# Mutating a nanobody against a clostridial Hpt domain

An asparagine on one of the target's helices is the landmark of this site: all three CDRs of the starting nanobody touch it. The target is an Hpt domain-containing protein from an unclassified Clostridium. Every structure and outcome here is a computational prediction, untested by experiment.

Target sequence: MNENFKTALVEAGVDVEGSIRRFCGNEGLYEKFLMKFLADDNFDKMEPAFRDNDFDTALIAAHTLKGVSANLGINRVYEIASEIVNLIRNEKYEDAKGLYNNFENAYKEIYQIIEHEQR

Starting nanobody: QVQLQESGGGLVQAGGSLRLSCAASGTISSDGIKGWYRQAPGKEREFVAAILVGVFIEYADSVKGRFTISRDNAKNTVYLQMNSLKPEDTAVYYCAVFTFDERDLKWYNYWGQGTQVTVSS

Modelled complex:
């Protein structure tokens, strides 16, 4: 893994060292899964689902992103996705929608770091 | 506590096929990483295939197009279909599950005991 890439991820709150240990020291595999973050379409479903008050779709997308983020050590996305899931499950829909901008910012920060390294 | 048991290994001729199974006992989060690793004599353990949270699948370059990883959540089982086997695929194959437990906020790595695959010329 490129050292500048690791530093950018760590500064964005990603637990890089813990994630690599989880992948049995296989940095290459961890990096391959990070690159798949660019191909995931669950984030793109979030804004339309919230706009249309389709909380079933929002829940599925947020829960998937929660799991992906946890496994990749993307802590900021994990924490917000987890709270969105909890709020939707407790029928606090307006509170969940209120987190979307924070979620978007956290997601796009990581996306841009990964996308930059892919080039 | 999770225990993993591999099965389906054996001796096969080059060009043949085998299907490995990994049965899990205990509760496994669907959100973990499930995969296959292998170790040939005198070599380090190497990655073969993995599924991350049922969404992302990756293969080692040496097995792409020949091996297929899949899962059956109802049976708590992960599979590796191995086609077009080569002598270079000879190894002990290990199932692995890496999961995050939200109850104690810790990561757990579970490994099976391995199953031997031998591919003869």
């Amino acid at each position: 893994m490129n050292e500048n890439f690791k530093t950018a991820l760590v500064e964005a709150g990603v637990d890089v060292e813990g994630s690599i240990r989880r992948f049995c020291g296989n940095e290459g595999l961890y990096e391959k899964f990070l690159m798949k973050f660019l191909a995931d379409d669950n984030f793109d479903k979030m804004e339309p689902a919230f706009r249309d008050n389709d909380f079933d779709t929002a829940l599925i997308a947020a829960h998937t992103l929660k799991g992906v983020s946890a496994n990749l050590g993307i802590n900021r996305v994990y924490e917000i996705a987890s709270e969105i899931v909890n709020l939707i499950r407790n029928e606090k829909y307006e509170d969940a929608k209120g987190l979307y901008n924070n979620f978007e910012n956290a997601y796009k920060e990581i996306y841009q770091i990964i996308e930059h390294e892919q080039r | 506590q999770v225990q993993l048991q591999e099965s389906g290994g054996g001796l096969v001729q080059a060009g043949g096929s085998l299907r490995l199974s990994c049965a899990a006992s205990g509760t496994i989060s669907s959100d973990g990483i499930k995969g296959w690793y292998r170790q040939a004599p005198g070599k380090e353990r190497e990655f073969v295939a993995a599924i991350l949270v049922g969404v992302f699948i990756e293969y080692a370059d040496s097995v792409k197009g020949r091996f297929t990883i899949s899962r059956d959540n109802a049976k708590n089982t992960v599979y590796l279909q191995m086609n077009s086997l080569k002598p270079e695929d000879t190894a002990v194959y290990y199932c692995a599950v890496f999961t995050f437990d939200e109850r104690d906020l810790k990561w757990y790595n579970y490994w099976g005991q391995g199953t031997q695959v031998t591919v003869s010329s």

Numbering runs sequentially along each chain, without an antibody scheme. The asparagine is target N71. Near it lie the target's hydrophobic F23, F33, V68 and L72, with charged R22, K32, K36, D40 and K66 around the site. Each mutant is compared with the parent sequence, meaning the best design so far, and mutations are always in the nanobody.

## D31→Y

D31→Y, in CDR1, is predicted to be neutral. The aspartate only makes a backbone hydrogen bond to target N71. Tyrosine keeps it, rests against target K66 and G67, and hydrogen-bonds to K66, yet these additions bring no gain. The parent sequence stands.

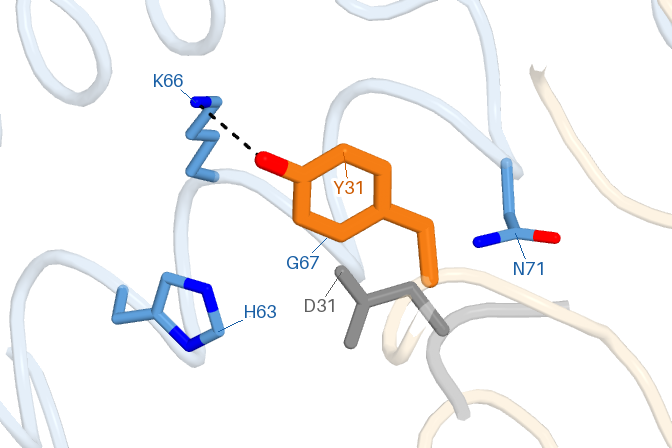
D31→Y beside target H63, K66, G67 and N71, with the old side chain gray, the new one orange and target residues blue. Here and below, any dashes link polar atoms that lie close in one sampled model; the text goes by what most predictions agree on, which may be fewer bonds.

## L52→I and F56→L

Together, the CDR2 mutations L52→I and F56→L come out as neutral in the prediction. Isoleucine trades target V68 and L72 for F23, while the smaller leucine gives up target F37 and D40. Nanobody E58 gains a salt bridge to target K32, which may help offset the losses. Neither mutation is kept.

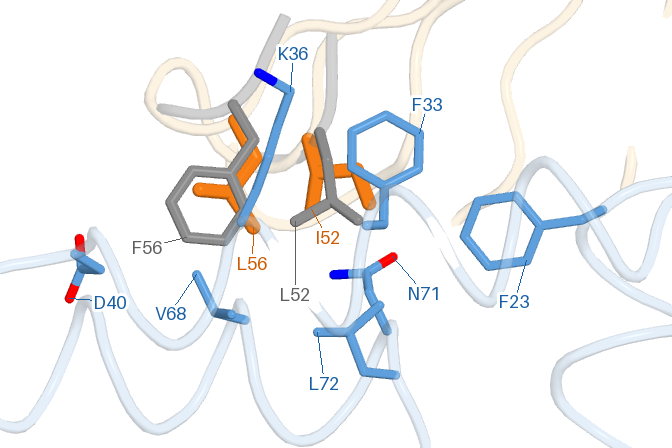
L52→I and F56→L among target F23, F33, K36, D40, V68, N71 and L72.

## V53→Y

The prediction for V53→Y, also in CDR2, is neutral. Valine lies against target G67 and V68. Tyrosine does too, and extends to T64 and a hydrogen bond with H63. There seems to be room for a ring but no reward for it, so valine stays.

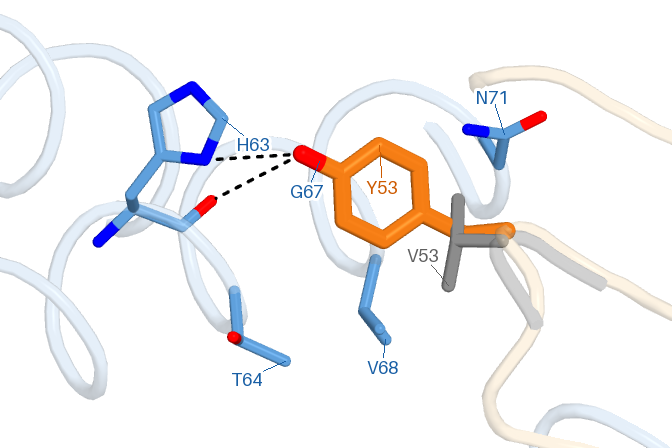
V53→Y with target H63, T64, G67, V68 and N71.

## D31→F

D31→F is predicted to be beneficial. Phenylalanine preserves the backbone bond to target N71 and covers H63, K66 and G67. Glycine leaves a flat spot on a helix, which plausibly suits a nonpolar group, although the contacts do not explain why the similar tyrosine brings no benefit. This mutant becomes the parent sequence.

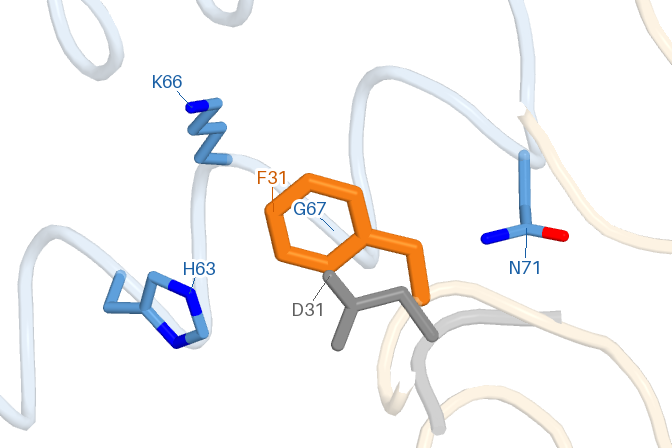
D31→F against target H63, K66, G67 and N71.

## L52→I

On its own, L52→I is predicted to be neutral. Both isomers touch target F33, V68 and N71, and isoleucine exchanges L72 for F23, while nanobody F56 picks up L72. The hydrophobic patch apparently accepts either shape. Leucine is retained.

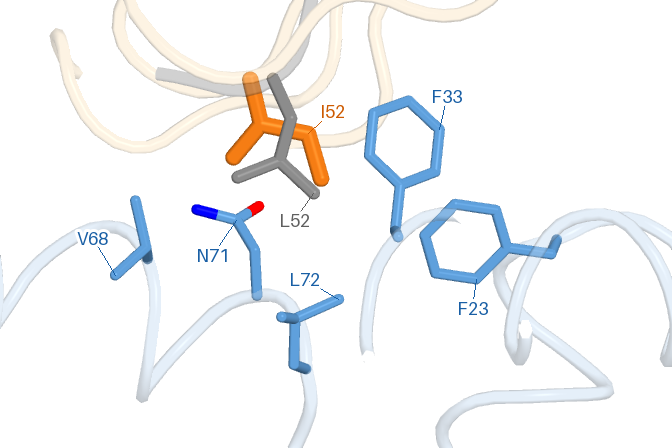
L52→I near target F23, F33, V68, N71 and L72.

## V53→I

A neutral result is predicted for V53→I. In the current parent sequence, valine touches only target G67, and the longer isoleucine also reaches V68. Nanobody F31 meanwhile loses its backbone bond to target N71, so gain and loss may cancel. The mutation is dropped.

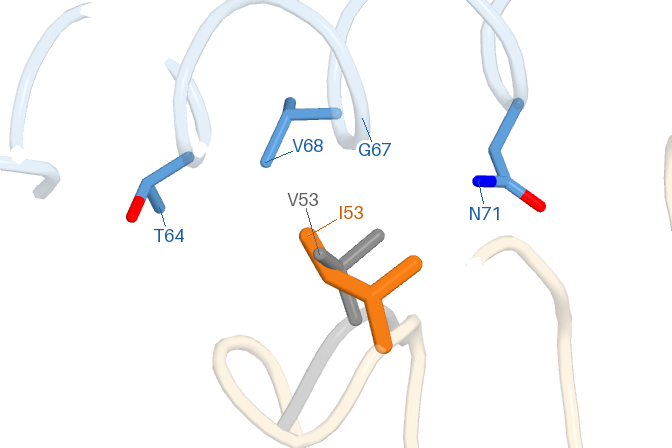
V53→I alongside target T64, G67, V68 and N71.

## V53→P and E102→D

Combining V53→P with E102→D in CDR3 is predicted to be deleterious. Proline still meets target G67, and the shorter aspartate still forms the salt bridge with target K66. The losses are elsewhere in CDR2: L52 leaves target V68, and I57 loses its backbone bond to target K36. Proline's rigidity may distort the loop, but this pair cannot assign blame. Both are discarded.

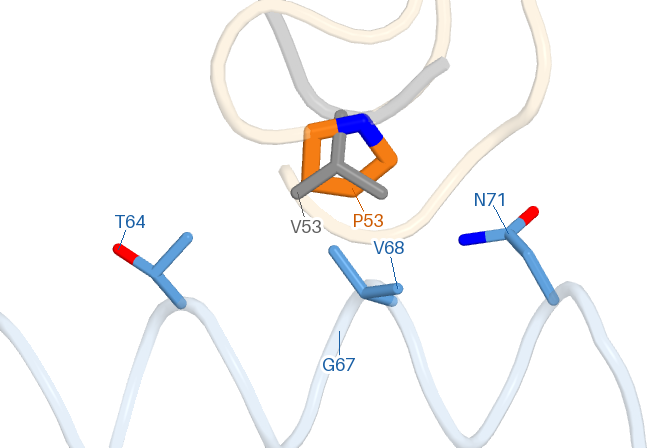
V53→P next to target T64, G67, V68 and N71.

## F31→Y and L52→Q

The mutant carrying F31→Y and L52→Q is predicted to be neutral. Tyrosine holds on to target G67 and N71 but lets go of H63 and K66. Glutamine loses target F33 and L72 and instead hydrogen-bonds to the G67 backbone, perhaps compensating for the lost hydrophobic contact. The parent sequence is unchanged.

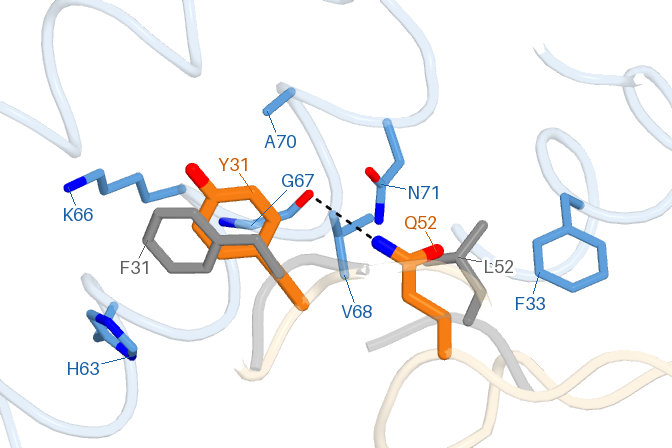
F31→Y and L52→Q with target F33, H63, K66, G67, V68, A70 and N71.

## V55→E

V55→E, in CDR2, is predicted to be strongly beneficial. Valine only grazes target T64, and glutamate has no lasting target contact, so direct interactions do not explain the gain. Nearby, nanobody V53 acquires a backbone hydrogen bond to target N71, while L52 loses target V68. A charged, solvent-facing residue may let the loop settle differently. E55 joins F31 in the parent sequence.

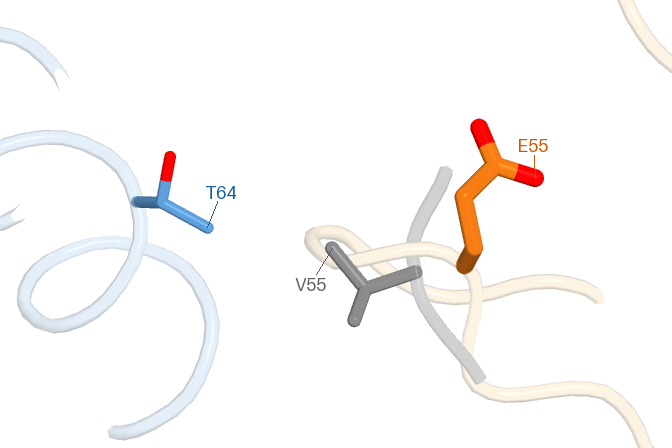
V55→E near target T64.

## V53→M and W107→E

V53→M paired with W107→E in CDR3 is deleterious, according to the prediction. Methionine keeps target G67 and V68 but loses T64 and the backbone bond to N71. Tryptophan spans target R22, A70 and N71, whereas glutamate reaches only R22, forming a salt bridge. Both positions thus withdraw from N71, and either could be responsible. Neither mutation carries forward.

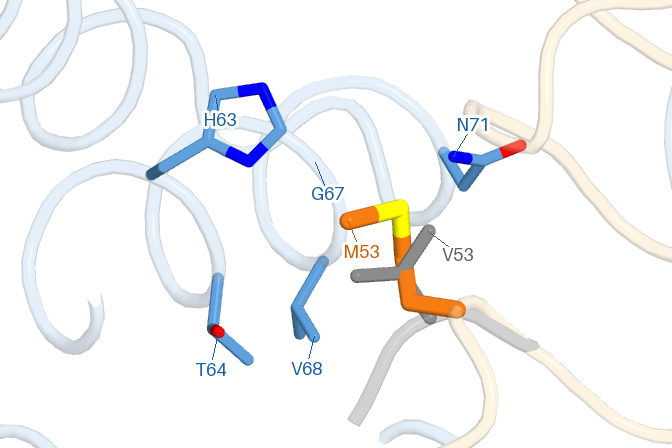
V53→M beside target H63, T64, G67, V68 and N71.

## F31→E and F98→N

The prediction is deleterious for F31→E with F98→N in CDR3. Glutamate loses contact with target K66 despite its opposite charge, and asparagine keeps target R22 but gives up C24. Also gone are the bond from nanobody V53 to target N71 and those from nanobody E102 to target K66 and Y78. Replacing these rings with polar groups may loosen the fit, though their shares cannot be separated. Both phenylalanines stay.

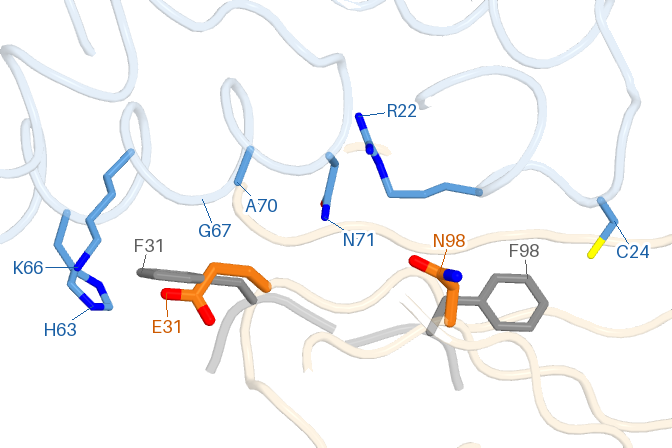
F31→E and F98→N amid target R22, C24, H63, K66, G67, A70 and N71.

## F31→L and F56→Y

Jointly, F31→L and F56→Y are predicted to be beneficial. Leucine retains only the backbone bond to target N71. Tyrosine loses target L72 but keeps F33, K36, F37, D40 and V68, and adds a hydrogen bond to D40. A hydroxyl suits this boundary between hydrophobic surface and an acidic residue, but neither mutation is tested alone, so the credit belongs to the pair. Both enter the parent sequence.

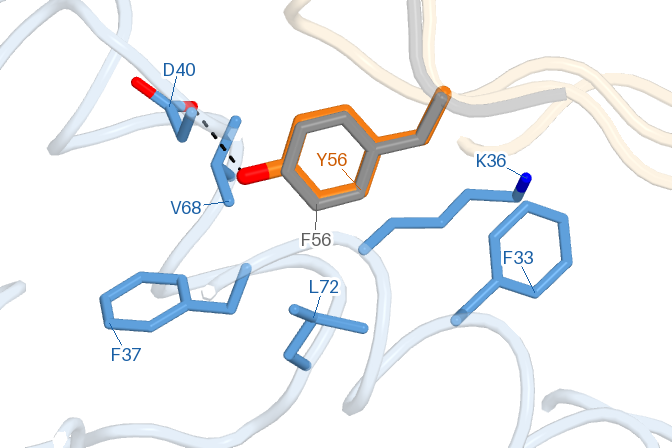
F56→Y with target F33, K36, F37, D40, V68 and L72.

## L52→I with L31, E55 and Y56

In this background, L52→I is again predicted to be neutral. Both side chains contact target F23, F33, N71 and L72, although nanobody V53 slips off target T64. Where the chain branches seems to matter little, and leucine remains.

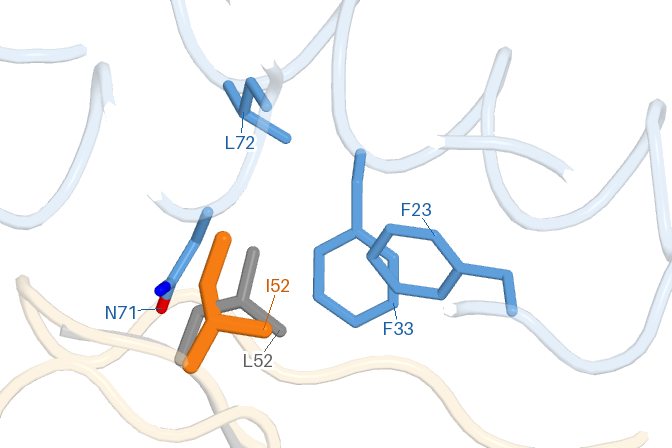
L52→I among target F23, F33, N71 and L72.

## I33→L and L105→R

Mutating I33→L in CDR1 and L105→R in CDR3 is predicted to be deleterious. Leucine 33 keeps target F23 but swaps packing against N71 for a backbone bond to it. Position 105, previously without a stable contact, forms a salt bridge to target E79. In CDR2, L52 loses target F23 and L72, and V53 loses its bond to N71, suggesting a disturbed center. The pair is set aside.

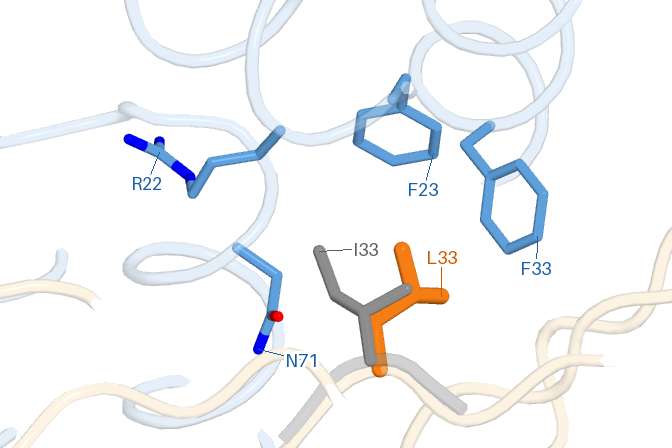
I33→L near target R22, F23, F33 and N71.

## L105→R

Alone, L105→R gives a neutral prediction. Arginine again pairs with target E79, where leucine has no steady partner. An exposed salt bridge competes with water, which may be why it adds nothing. This points to I33→L as the problem in the previous mutant. The parent sequence keeps L105.

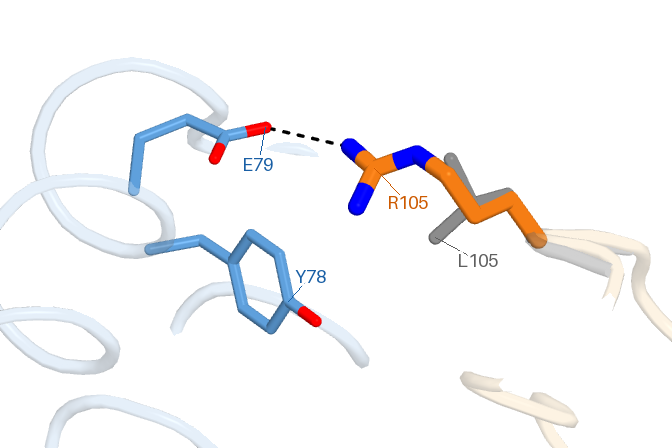
L105→R beside target Y78 and E79.

## I33→L and D104→R

I33→L with D104→R in CDR3 is predicted to be strongly deleterious. Leucine 33 again trades packing on target N71 for a backbone bond, and nanobody L52 and V53 suffer the same losses. Neither aspartate nor arginine at 104 holds a target contact, so the contacts do not explain the larger drop. Both mutations are dropped.

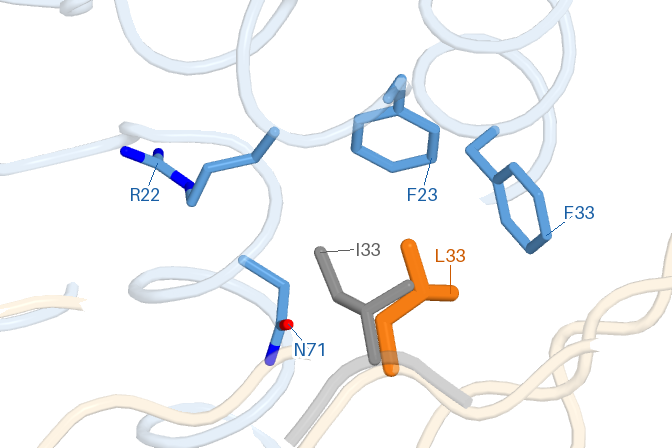
I33→L with target R22, F23, F33 and N71.

## V53→P

By itself, V53→P is predicted to be deleterious. Valine touches target T64, G67, V68 and N71 and makes the backbone bond to N71, whereas proline touches only G67. Proline restricts the backbone and lacks an amide hydrogen, and the restriction could account for both proline mutants. Valine stays.

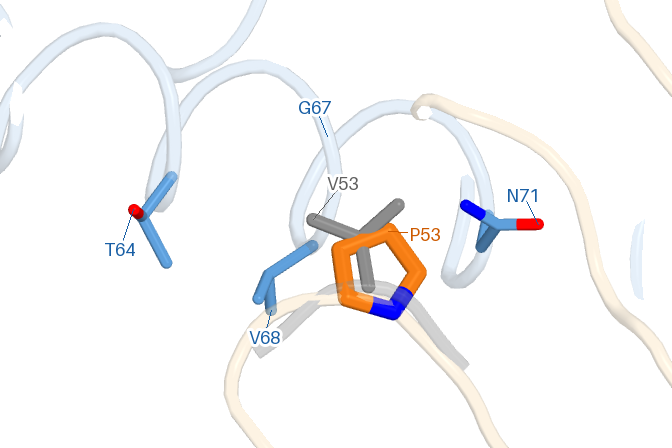
V53→P alongside target T64, G67, V68 and N71.

## I33→L

The single mutation I33→L is also predicted to be deleterious. Leucine gains a backbone bond to target N71 but no longer packs against it. Once more, nanobody L52 leaves target F23 and L72, and V53 loses its N71 bond. Isoleucine's branch close to the backbone probably helps CDR1 and CDR2 fit around N71 together, so it is retained.

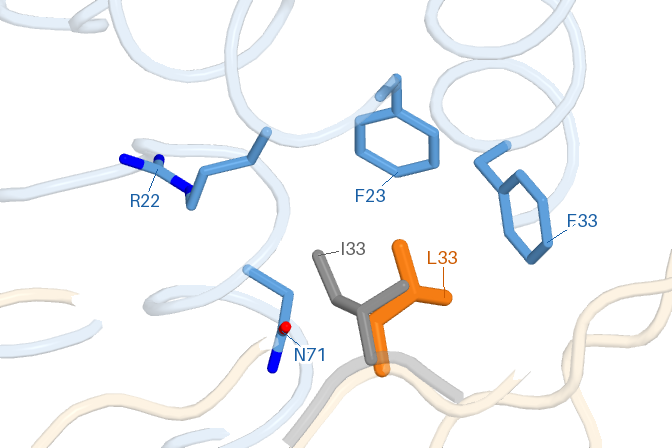
I33→L next to target R22, F23, F33 and N71.

## What this target wants from a binder

The best design carries D31→L, V55→E and F56→Y. It is predicted to be far better than the start, with a confidently modelled interface.

Final nanobody: QVQLQESGGGLVQAGGSLRLSCAASGTISSLGIKGWYRQAPGKEREFVAAILVGEYIEYADSVKGRFTISRDNAKNTVYLQMNSLKPEDTAVYYCAVFTFDERDLKWYNYWGQGTQVTVSS

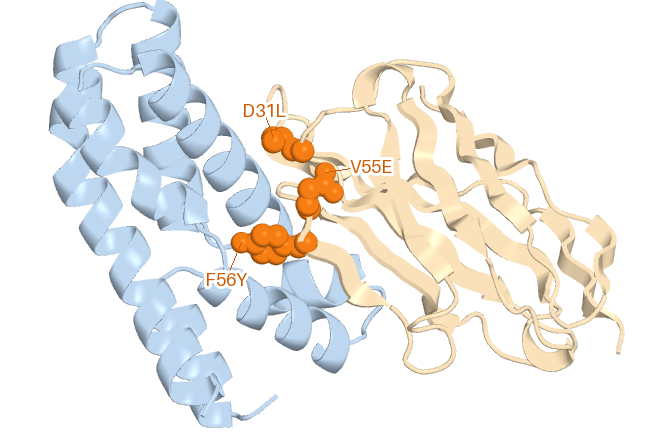
The final complex, with the target pale blue, the nanobody pale orange and side chains that differ from the start as orange spheres.

The predictions favor a close fit around target N71, with backbone hydrogen bonds from nanobody positions 31 and 53 and packing from I33, L52, V53 and W107. Once the bond from 53 appears, every mutant that loses it is predicted to be deleterious. Position 33 prefers isoleucine, 52 takes leucine or isoleucine, and valine suffices at 53. Both beneficial mutants involving 31 put a nonpolar residue there.

Farther along CDR2, the favored design has glutamate at 55, free of steady target contact, and tyrosine at 56, lying across target F33 and F37 and bonding to D40. Nanobody E58, D61 and E102 supply acids for target K36, K32 and K66 respectively, while aromatic F98 and W107 cover target R22. These last contacts are not tested individually.

The predictions argue against leucine at 33 and proline at 53. Polar replacements at 98 and 107, and arginine at 104, are suspect, though they appear only in double mutants. Extra hydrogen bonds or salt bridges at the rim, such as those from Y53 or R105, bring no predicted benefit by themselves.